The target was a DUF6074 family protein from an unclassified Mesorhizobium, or possibly one domain of it: MCIPLYRQRRIVSVVAEALSSKDGEHANRFLRQTARNLLRQLVASGVAVETAEEEVRMLLYVVLGEMQRNSVGGRK

The starting design was a 71-residue minibinder: MTAEETEAAAEELLRIPMGDINFNVFMRGVEVLARLGRLLAASSDGSARRRYRRLIRRLEKKLFYWILYKD

Predicted complex (target, then binder):
């Protein structure tokens, strides 16, 4: 898979939808656990730690942006 | 939000102890980071640009340490 995680629209949408369905504490735990699991998986696959951190950071920026749009409610 | 308000919000977030950060604080921090990025992109004032870059570095480091590593 050559495309960075934050550019894979399916992954972004799945994570954003899952996060949007959760309340504050559950959303917190899910977000932290998801971020750490992804970091661990990237490092295990041979990605340098600094690169893996950047990938996860960029993914979170995109996911959280999508989640903010969903939380406005009444999307059309 | 004005540039001054955005900088003040960033400084306020930087004063929050790591143990007091929660999801709401993190989300507000990401929003402030986005605003600082836009201010940096729009600014031609060297002094302002240095202030924005410094705030971005500090806030990003703090928030993403919290999300990735804080127990």
């Amino acid at each position: 898979m050559c495309i960075p995680l934050y550019r894979q629209r399916r992954i972004v949408s799945v994570v954003a939808e899952a996060l949007s369905s959760k309340d504050g504490e559950h959303a917190n735990r899910f977000l932290r656990q998801t971020a750490r699991n992804l970091l661990r998986q990237l490092v295990a696959s041979g990605v340098a730690v600094e690169t893996a951190e950047e990938e996860v950071r960029m993914l979170l920026y995109v996911v959280l942006g999508e989640m903010q749009r969903n939380s406005v409610g009444g999307r059309k | 939000m004005t540039a001054e308000e955005t900088e003040a919000a960033a400084e306020e977030l930087l004063r929050i102890p790591m143990g007091d950060i929660n999801f709401n604080v993190f989300m507000r921090g990401v929003e402030v980071l986005a605003r600082l990025g836009r201010l940096l992109a729009a600014s031609s004032d060297g002094s302002a640009r240095r202030r924005y870059r410094r705030l971005i570095r500090r806030l990003e480091k703090k928030l993403f340490y919290w999300i990735l590593y804080k127990d």

The site on the target was mostly helical, mixing hydrophobic Leu31, Leu39, Leu60, Tyr61 and Leu64 with charged Arg32, Arg36, Glu53 and Arg57. The binder met it mainly through its second and third helices. All structures and binding effects here were computed and would need experimental confirmation. Each design was compared with its parent, the best design up to that point.

## Design 1: position 66

With aspartate in place of Trp66, predicted binding was greatly diminished. The tryptophan had rested against target Asn28 and Arg32, whereas the variant had no reliable bound pose. A small carboxylate probably could not replace the broad ring, even beside an arginine.

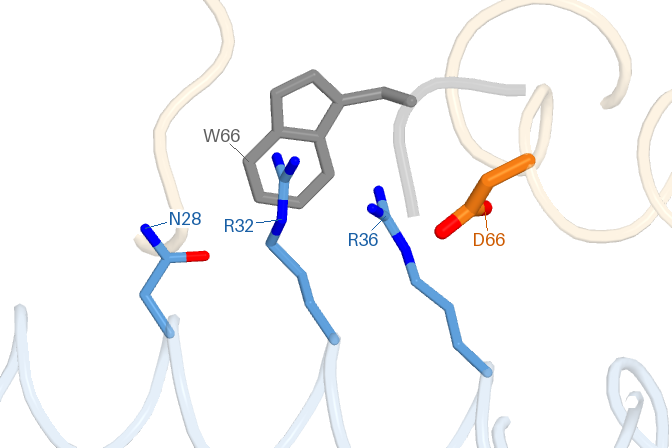
Aspartate (orange) in place of Trp66 (gray), overlaid on the parent's pose, with target Asn28, Arg32 and Arg36 (blue). Throughout, dashed lines are the polar contacts of just the one model drawn; only those that persist from model to model count as bonds in the text.

## Design 2: position 64

Consider serine in place of Phe64. Relative to the parent, computed affinity was sharply lowered. The phenyl ring had contacted target Arg57, Leu60 and Tyr61. No dependable complex emerged with serine, which was probably too small and polar to cover them.

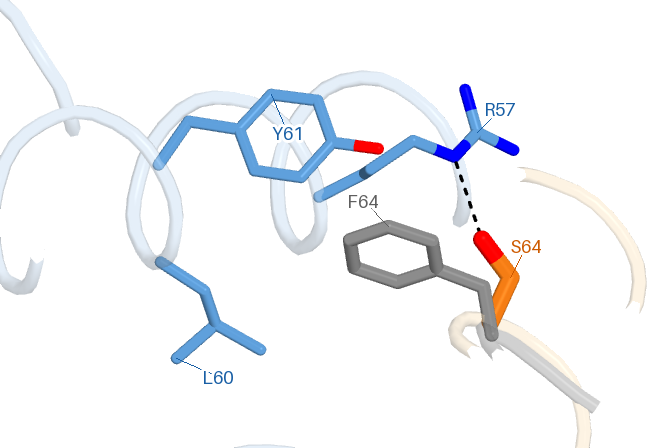
Serine in place of Phe64, with target Arg57, Leu60 and Tyr61.

## Design 3: position 64

Arginine in place of Phe64 made for a far worse predicted binder, with no trustworthy pose. Arginine offered more reach than serine, but its positive charge may have been repelled by target Arg57.

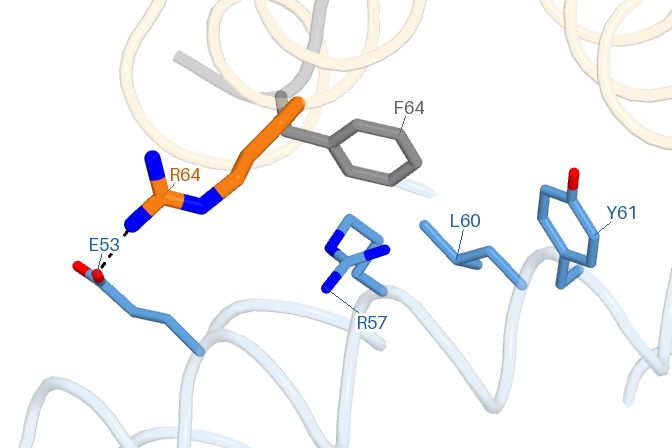
Arginine in place of Phe64, with target Glu53, Arg57, Leu60 and Tyr61.

## Design 4: position 64

The variant with lysine in place of Phe64 lost much of its modelled affinity and could not be placed reliably. A flexible, charged chain again seemed a poor stand-in for a flat, nonpolar ring.

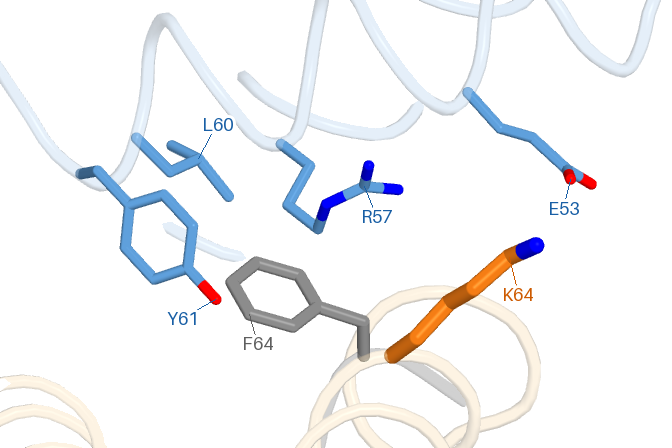
Lysine in place of Phe64, overlaid on the parent's pose, with target Arg57, Leu60 and Tyr61.

## Design 5: position 23

As for tyrosine in place of Phe23, it was predicted to bind better and was carried forward. The ring stayed against target Ala27, Asn28 and Leu31 but left Met67, while binder Leu68 gained contact with target Glu53. The added hydroxyl may have suited this partly polar spot, though the contacts did not clearly explain the gain.

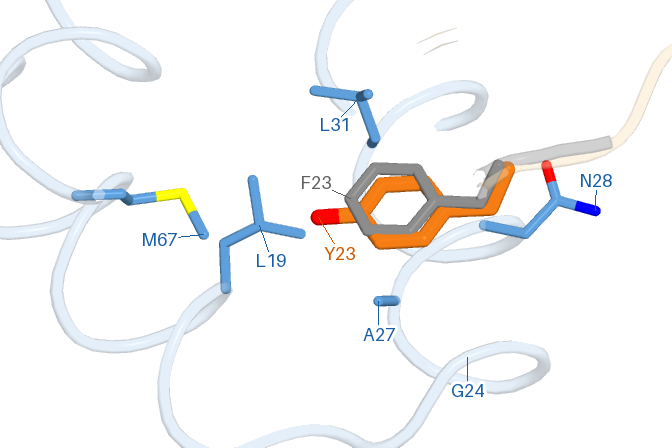
Tyrosine in place of Phe23, with target Ala27, Asn28, Leu31 and Met67.

## Design 6: positions 68 and 70

With glutamate in place of both Leu68 and Lys70, predicted binding fell steeply. Leu68 had touched target Ala35 and Glu53, and Lys70 had made backbone hydrogen bonds with target Arg32 and Arg36. The variant's pose was uncertain. Lost hydrophobic packing or repulsion from target Glu53 may have contributed, but neither substitution was tested alone.

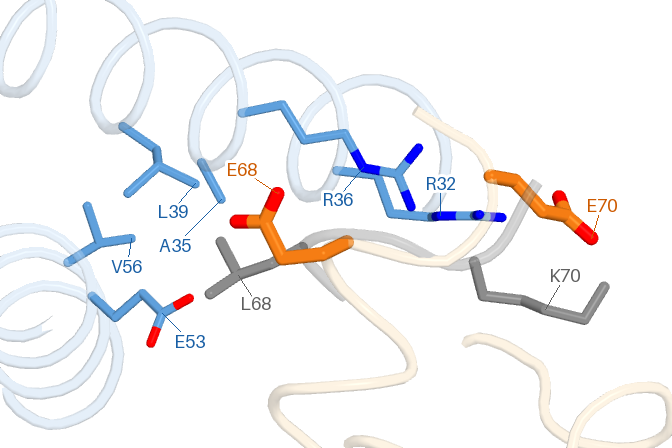
Glutamates in place of Leu68 and Lys70, overlaid on the parent's pose, with target Arg32, Ala35, Arg36 and Glu53.

## Design 7: position 23

Consider leucine in place of Tyr23. Computed affinity was lowered. Leucine still met target Ala27 and Asn28 but missed Leu31, suggesting that an aromatic ring spanned this patch better.

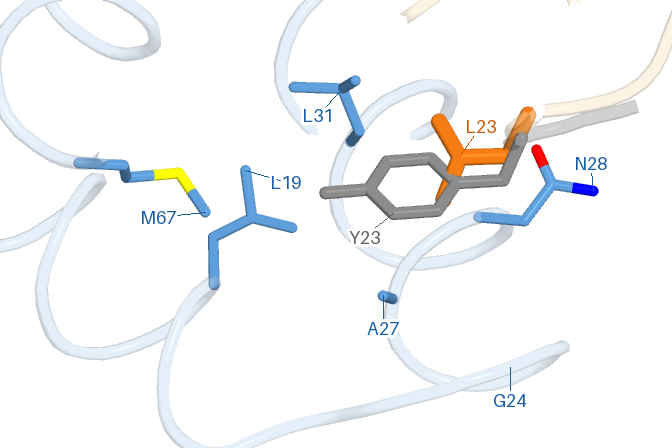
Leucine in place of Tyr23, with target Ala27, Asn28 and Leu31.

## Design 8: positions 64 and 68

Tyrosine in place of both Phe64 and Leu68 made for a much poorer predicted binder. The original residues had lain against target Arg57, Leu60, Tyr61, Ala35 and Glu53, but the variant yielded no credible complex. Burying a hydroxyl without a partner can be costly, and either substitution might have paid that price.

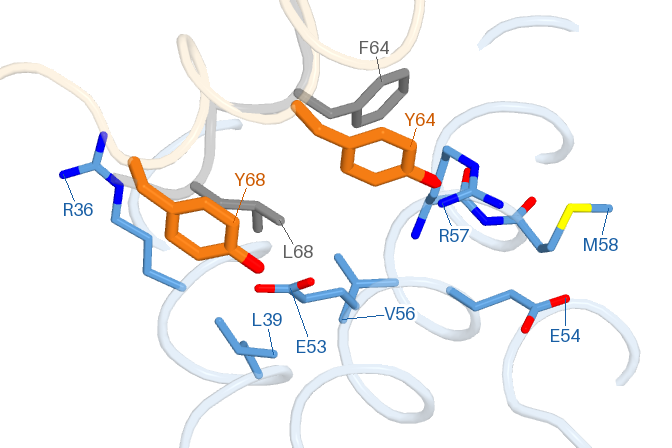
Tyrosines in place of Phe64 and Leu68, overlaid on the parent's pose, with target Leu39, Glu53, Val56 and Arg57.

## Design 9: positions 30 and 68

The variant with leucine in place of Val30 and phenylalanine in place of Leu68 gained greatly in modelled affinity, and both substitutions were kept. Position 30 moved its contact from target Leu64 to Leu60 and Tyr61. Phe68 retained the leucine's contacts and added target Leu39 and Val56. Nearby, binder Phe26 reached target Leu60, while binder Phe64 lost target Leu60 and Tyr61. The larger side chains probably filled the interface better, although their contributions could not be separated.

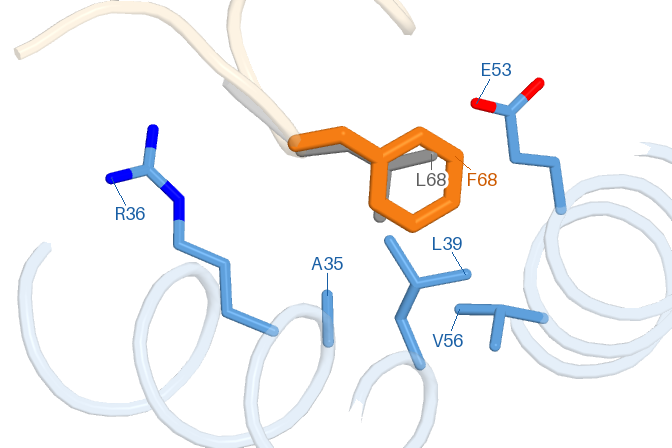
Phenylalanine in place of Leu68, with target Ala35, Leu39, Glu53 and Val56.

## Design 10: position 22

As for glutamine in place of Asn22, it was expected to bind about as well as the parent and was not kept. Either amide in this loop only grazed target Asn28. A new backbone hydrogen bond between binder Tyr23 and that residue brought no evident benefit.

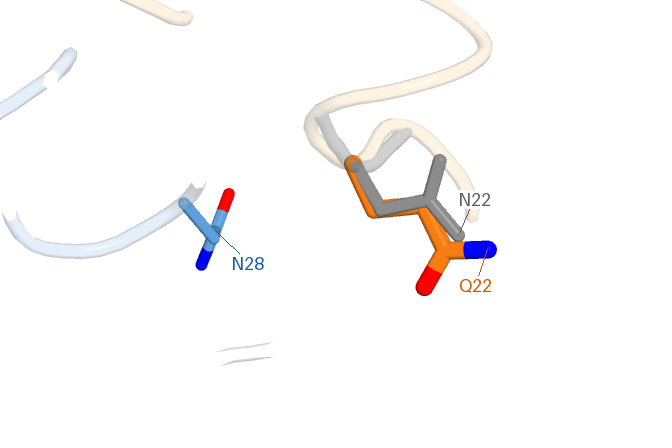
Glutamine in place of Asn22, with target Asn28.

## Design 11: position 23

With phenylalanine in place of Tyr23, predicted binding was diminished. Both rings contacted target Leu19, Ala27, Asn28 and Leu31, so the contacts left the difference unexplained. Still, the hydroxyl had now been favored in two backgrounds.

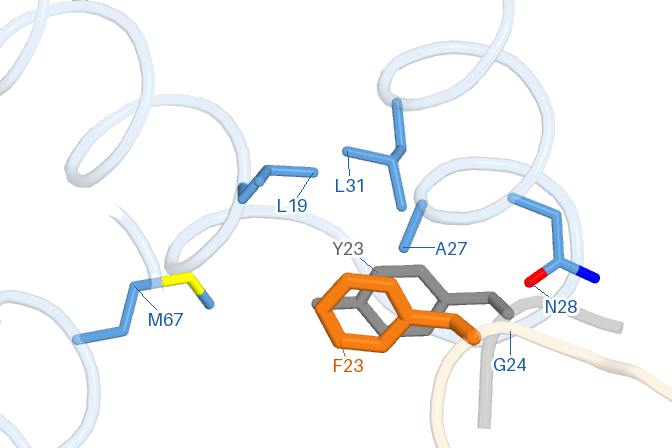
Phenylalanine in place of Tyr23, with target Leu19, Ala27, Asn28 and Leu31.

## Design 12: positions 68 and 69

Consider tyrosine in place of Phe68 together with glutamate in place of Tyr69. Computed affinity dropped below the parent's. Position 68 lost contact with target Glu53 and Val56. Position 69 gave up its packing against target Leu39 and Glu53 and its hydrogen bond to the latter, making backbone hydrogen bonds with target Arg32 and Arg36 instead. Either substitution could have unsettled this end of the helix.

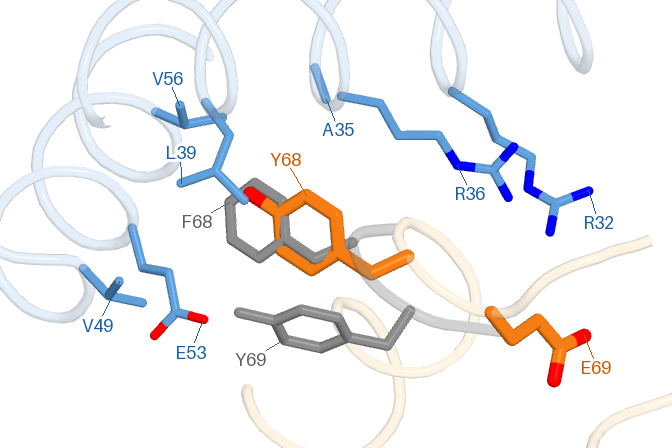
Tyrosine in place of Phe68 and glutamate in place of Tyr69, with target Arg36, Leu39, Glu53 and Val56.

## Design 13: position 69

Leucine in place of Tyr69 made for a far weaker predicted binder, whose placement was unreliable. Leucine could not offer the tyrosine's hydrogen bond to target Glu53, and hydrophobic character alone was apparently not enough.

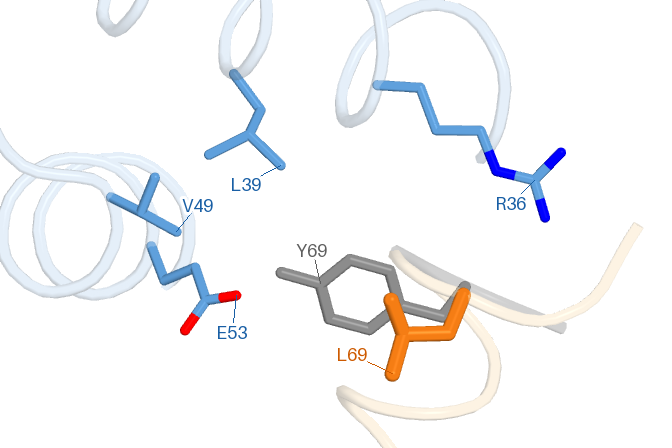
Leucine in place of Tyr69, with target Leu39 and Glu53.

## Design 14: position 31

The variant with histidine in place of Glu31 roughly kept its modelled affinity, and the parent stood. The glutamate had only brushed target Leu64 and Gln68, while histidine hydrogen-bonded to the latter. Such a peripheral bond may merely have replaced one with water.

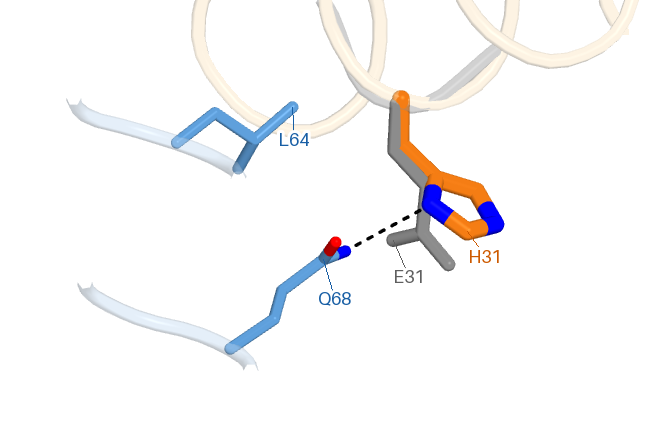
Histidine in place of Glu31, with target Leu64 and Gln68.

## Design 15: position 69

As for phenylalanine in place of Tyr69, it was predicted to bind far worse. The ring lost the hydrogen bond to target Glu53, left target Leu39 and scarcely reached the surface. Since only the hydroxyl had been removed, its bond probably held the ring in position.

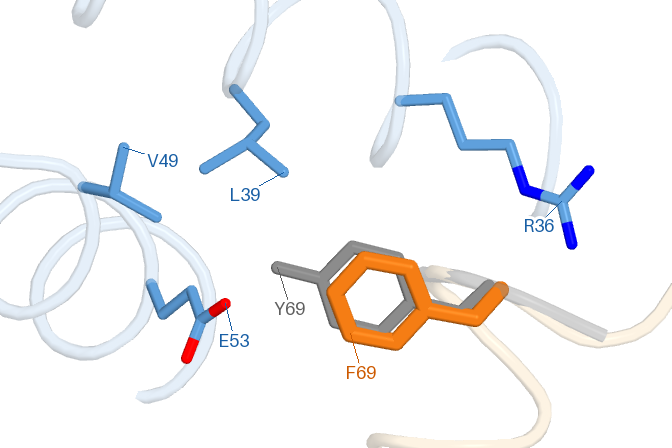
Phenylalanine in place of Tyr69, with target Arg36, Leu39 and Glu53.

## Design 16: position 64

With tryptophan in place of Phe64, computed binding was reduced. The larger ring stayed on target Arg57 and also reached Leu60 and Tyr61, but binder Glu60 lost its packing and salt bridge with target Arg57. That loss may have outweighed the extra contact.

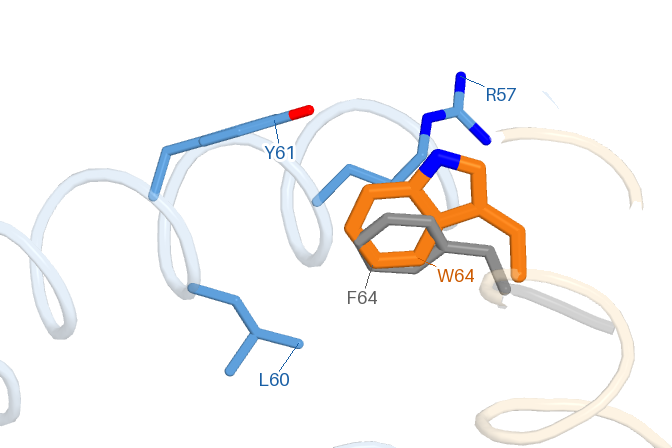
Tryptophan in place of Phe64, with target Arg57, Leu60 and Tyr61.

## Design 17: position 67

Consider leucine in place of Ile67. Predicted affinity was raised, and the substitution was kept. Leucine preserved the contacts with target Leu31, Arg32 and Arg36 and added Ala35, while binder Tyr23 gained a backbone hydrogen bond with target Asn28. Branching farther from the backbone probably let the same volume fit more snugly, and leucine also tends to favor helices.

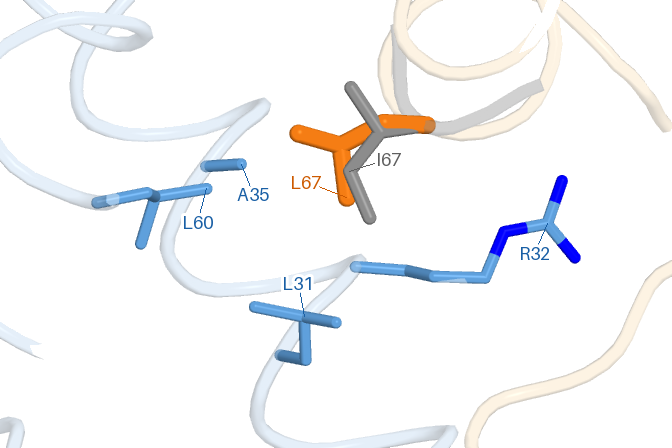
Leucine in place of Ile67, with target Leu31, Arg32, Ala35 and Leu60.

## Design 18: position 71

Glutamine in place of Asp71 made for essentially unchanged predicted binding and was not adopted. Both residues at the binder's tip merely skimmed target Arg32, which probably left the charge with little influence.

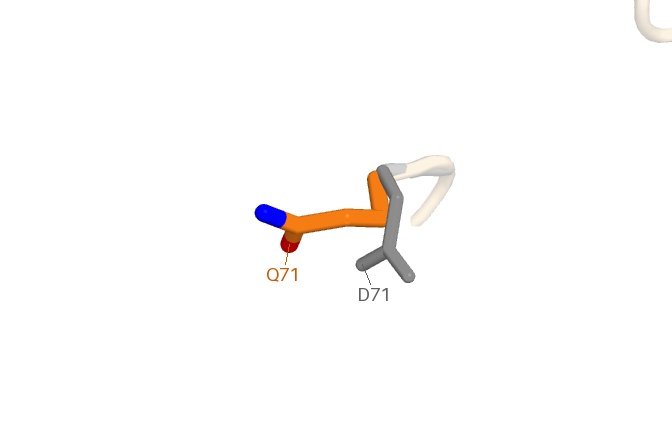
Glutamine in place of Asp71, with no target residue near enough to be drawn.

## What the predictions favored

The best design was design 17, predicted to bind far better than the start, with Tyr23, Leu30, Leu67 and Phe68: MTAEETEAAAEELLRIPMGDINYNVFMRGLEVLARLGRLLAASSDGSARRRYRRLIRRLEKKLFYWLFYKD

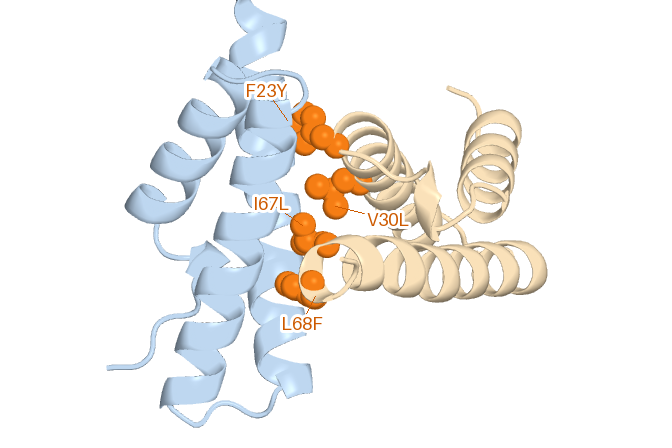
The final complex, with the target pale blue, the binder pale orange and side chains that differ from the start as orange spheres.

On the binder's second helix, the predictions favored tyrosine at 23 over phenylalanine or leucine, with Phe26, Met27, Leu30 and Leu33 covering the target's hydrophobic face. On the third, they favored phenylalanine at 64, tryptophan at 66, leucine at 67 and phenylalanine at 68, the last introduced only alongside Leu30. Polar links completed the interface: binder Tyr69 to target Glu53, binder Glu60 to target Arg57, and backbone hydrogen bonds from the binder's end to target Arg32 and Arg36.

The predictions argued against trading the rings at 64 and 66 for small or charged residues, enlarging 64 to tryptophan, or removing the hydroxyl at 23 or 69, and were indifferent to the substitutions tried at 22, 31 and 71. Overall, they favored closely fitted aromatic and aliphatic side chains that left the links to the target's charged residues intact.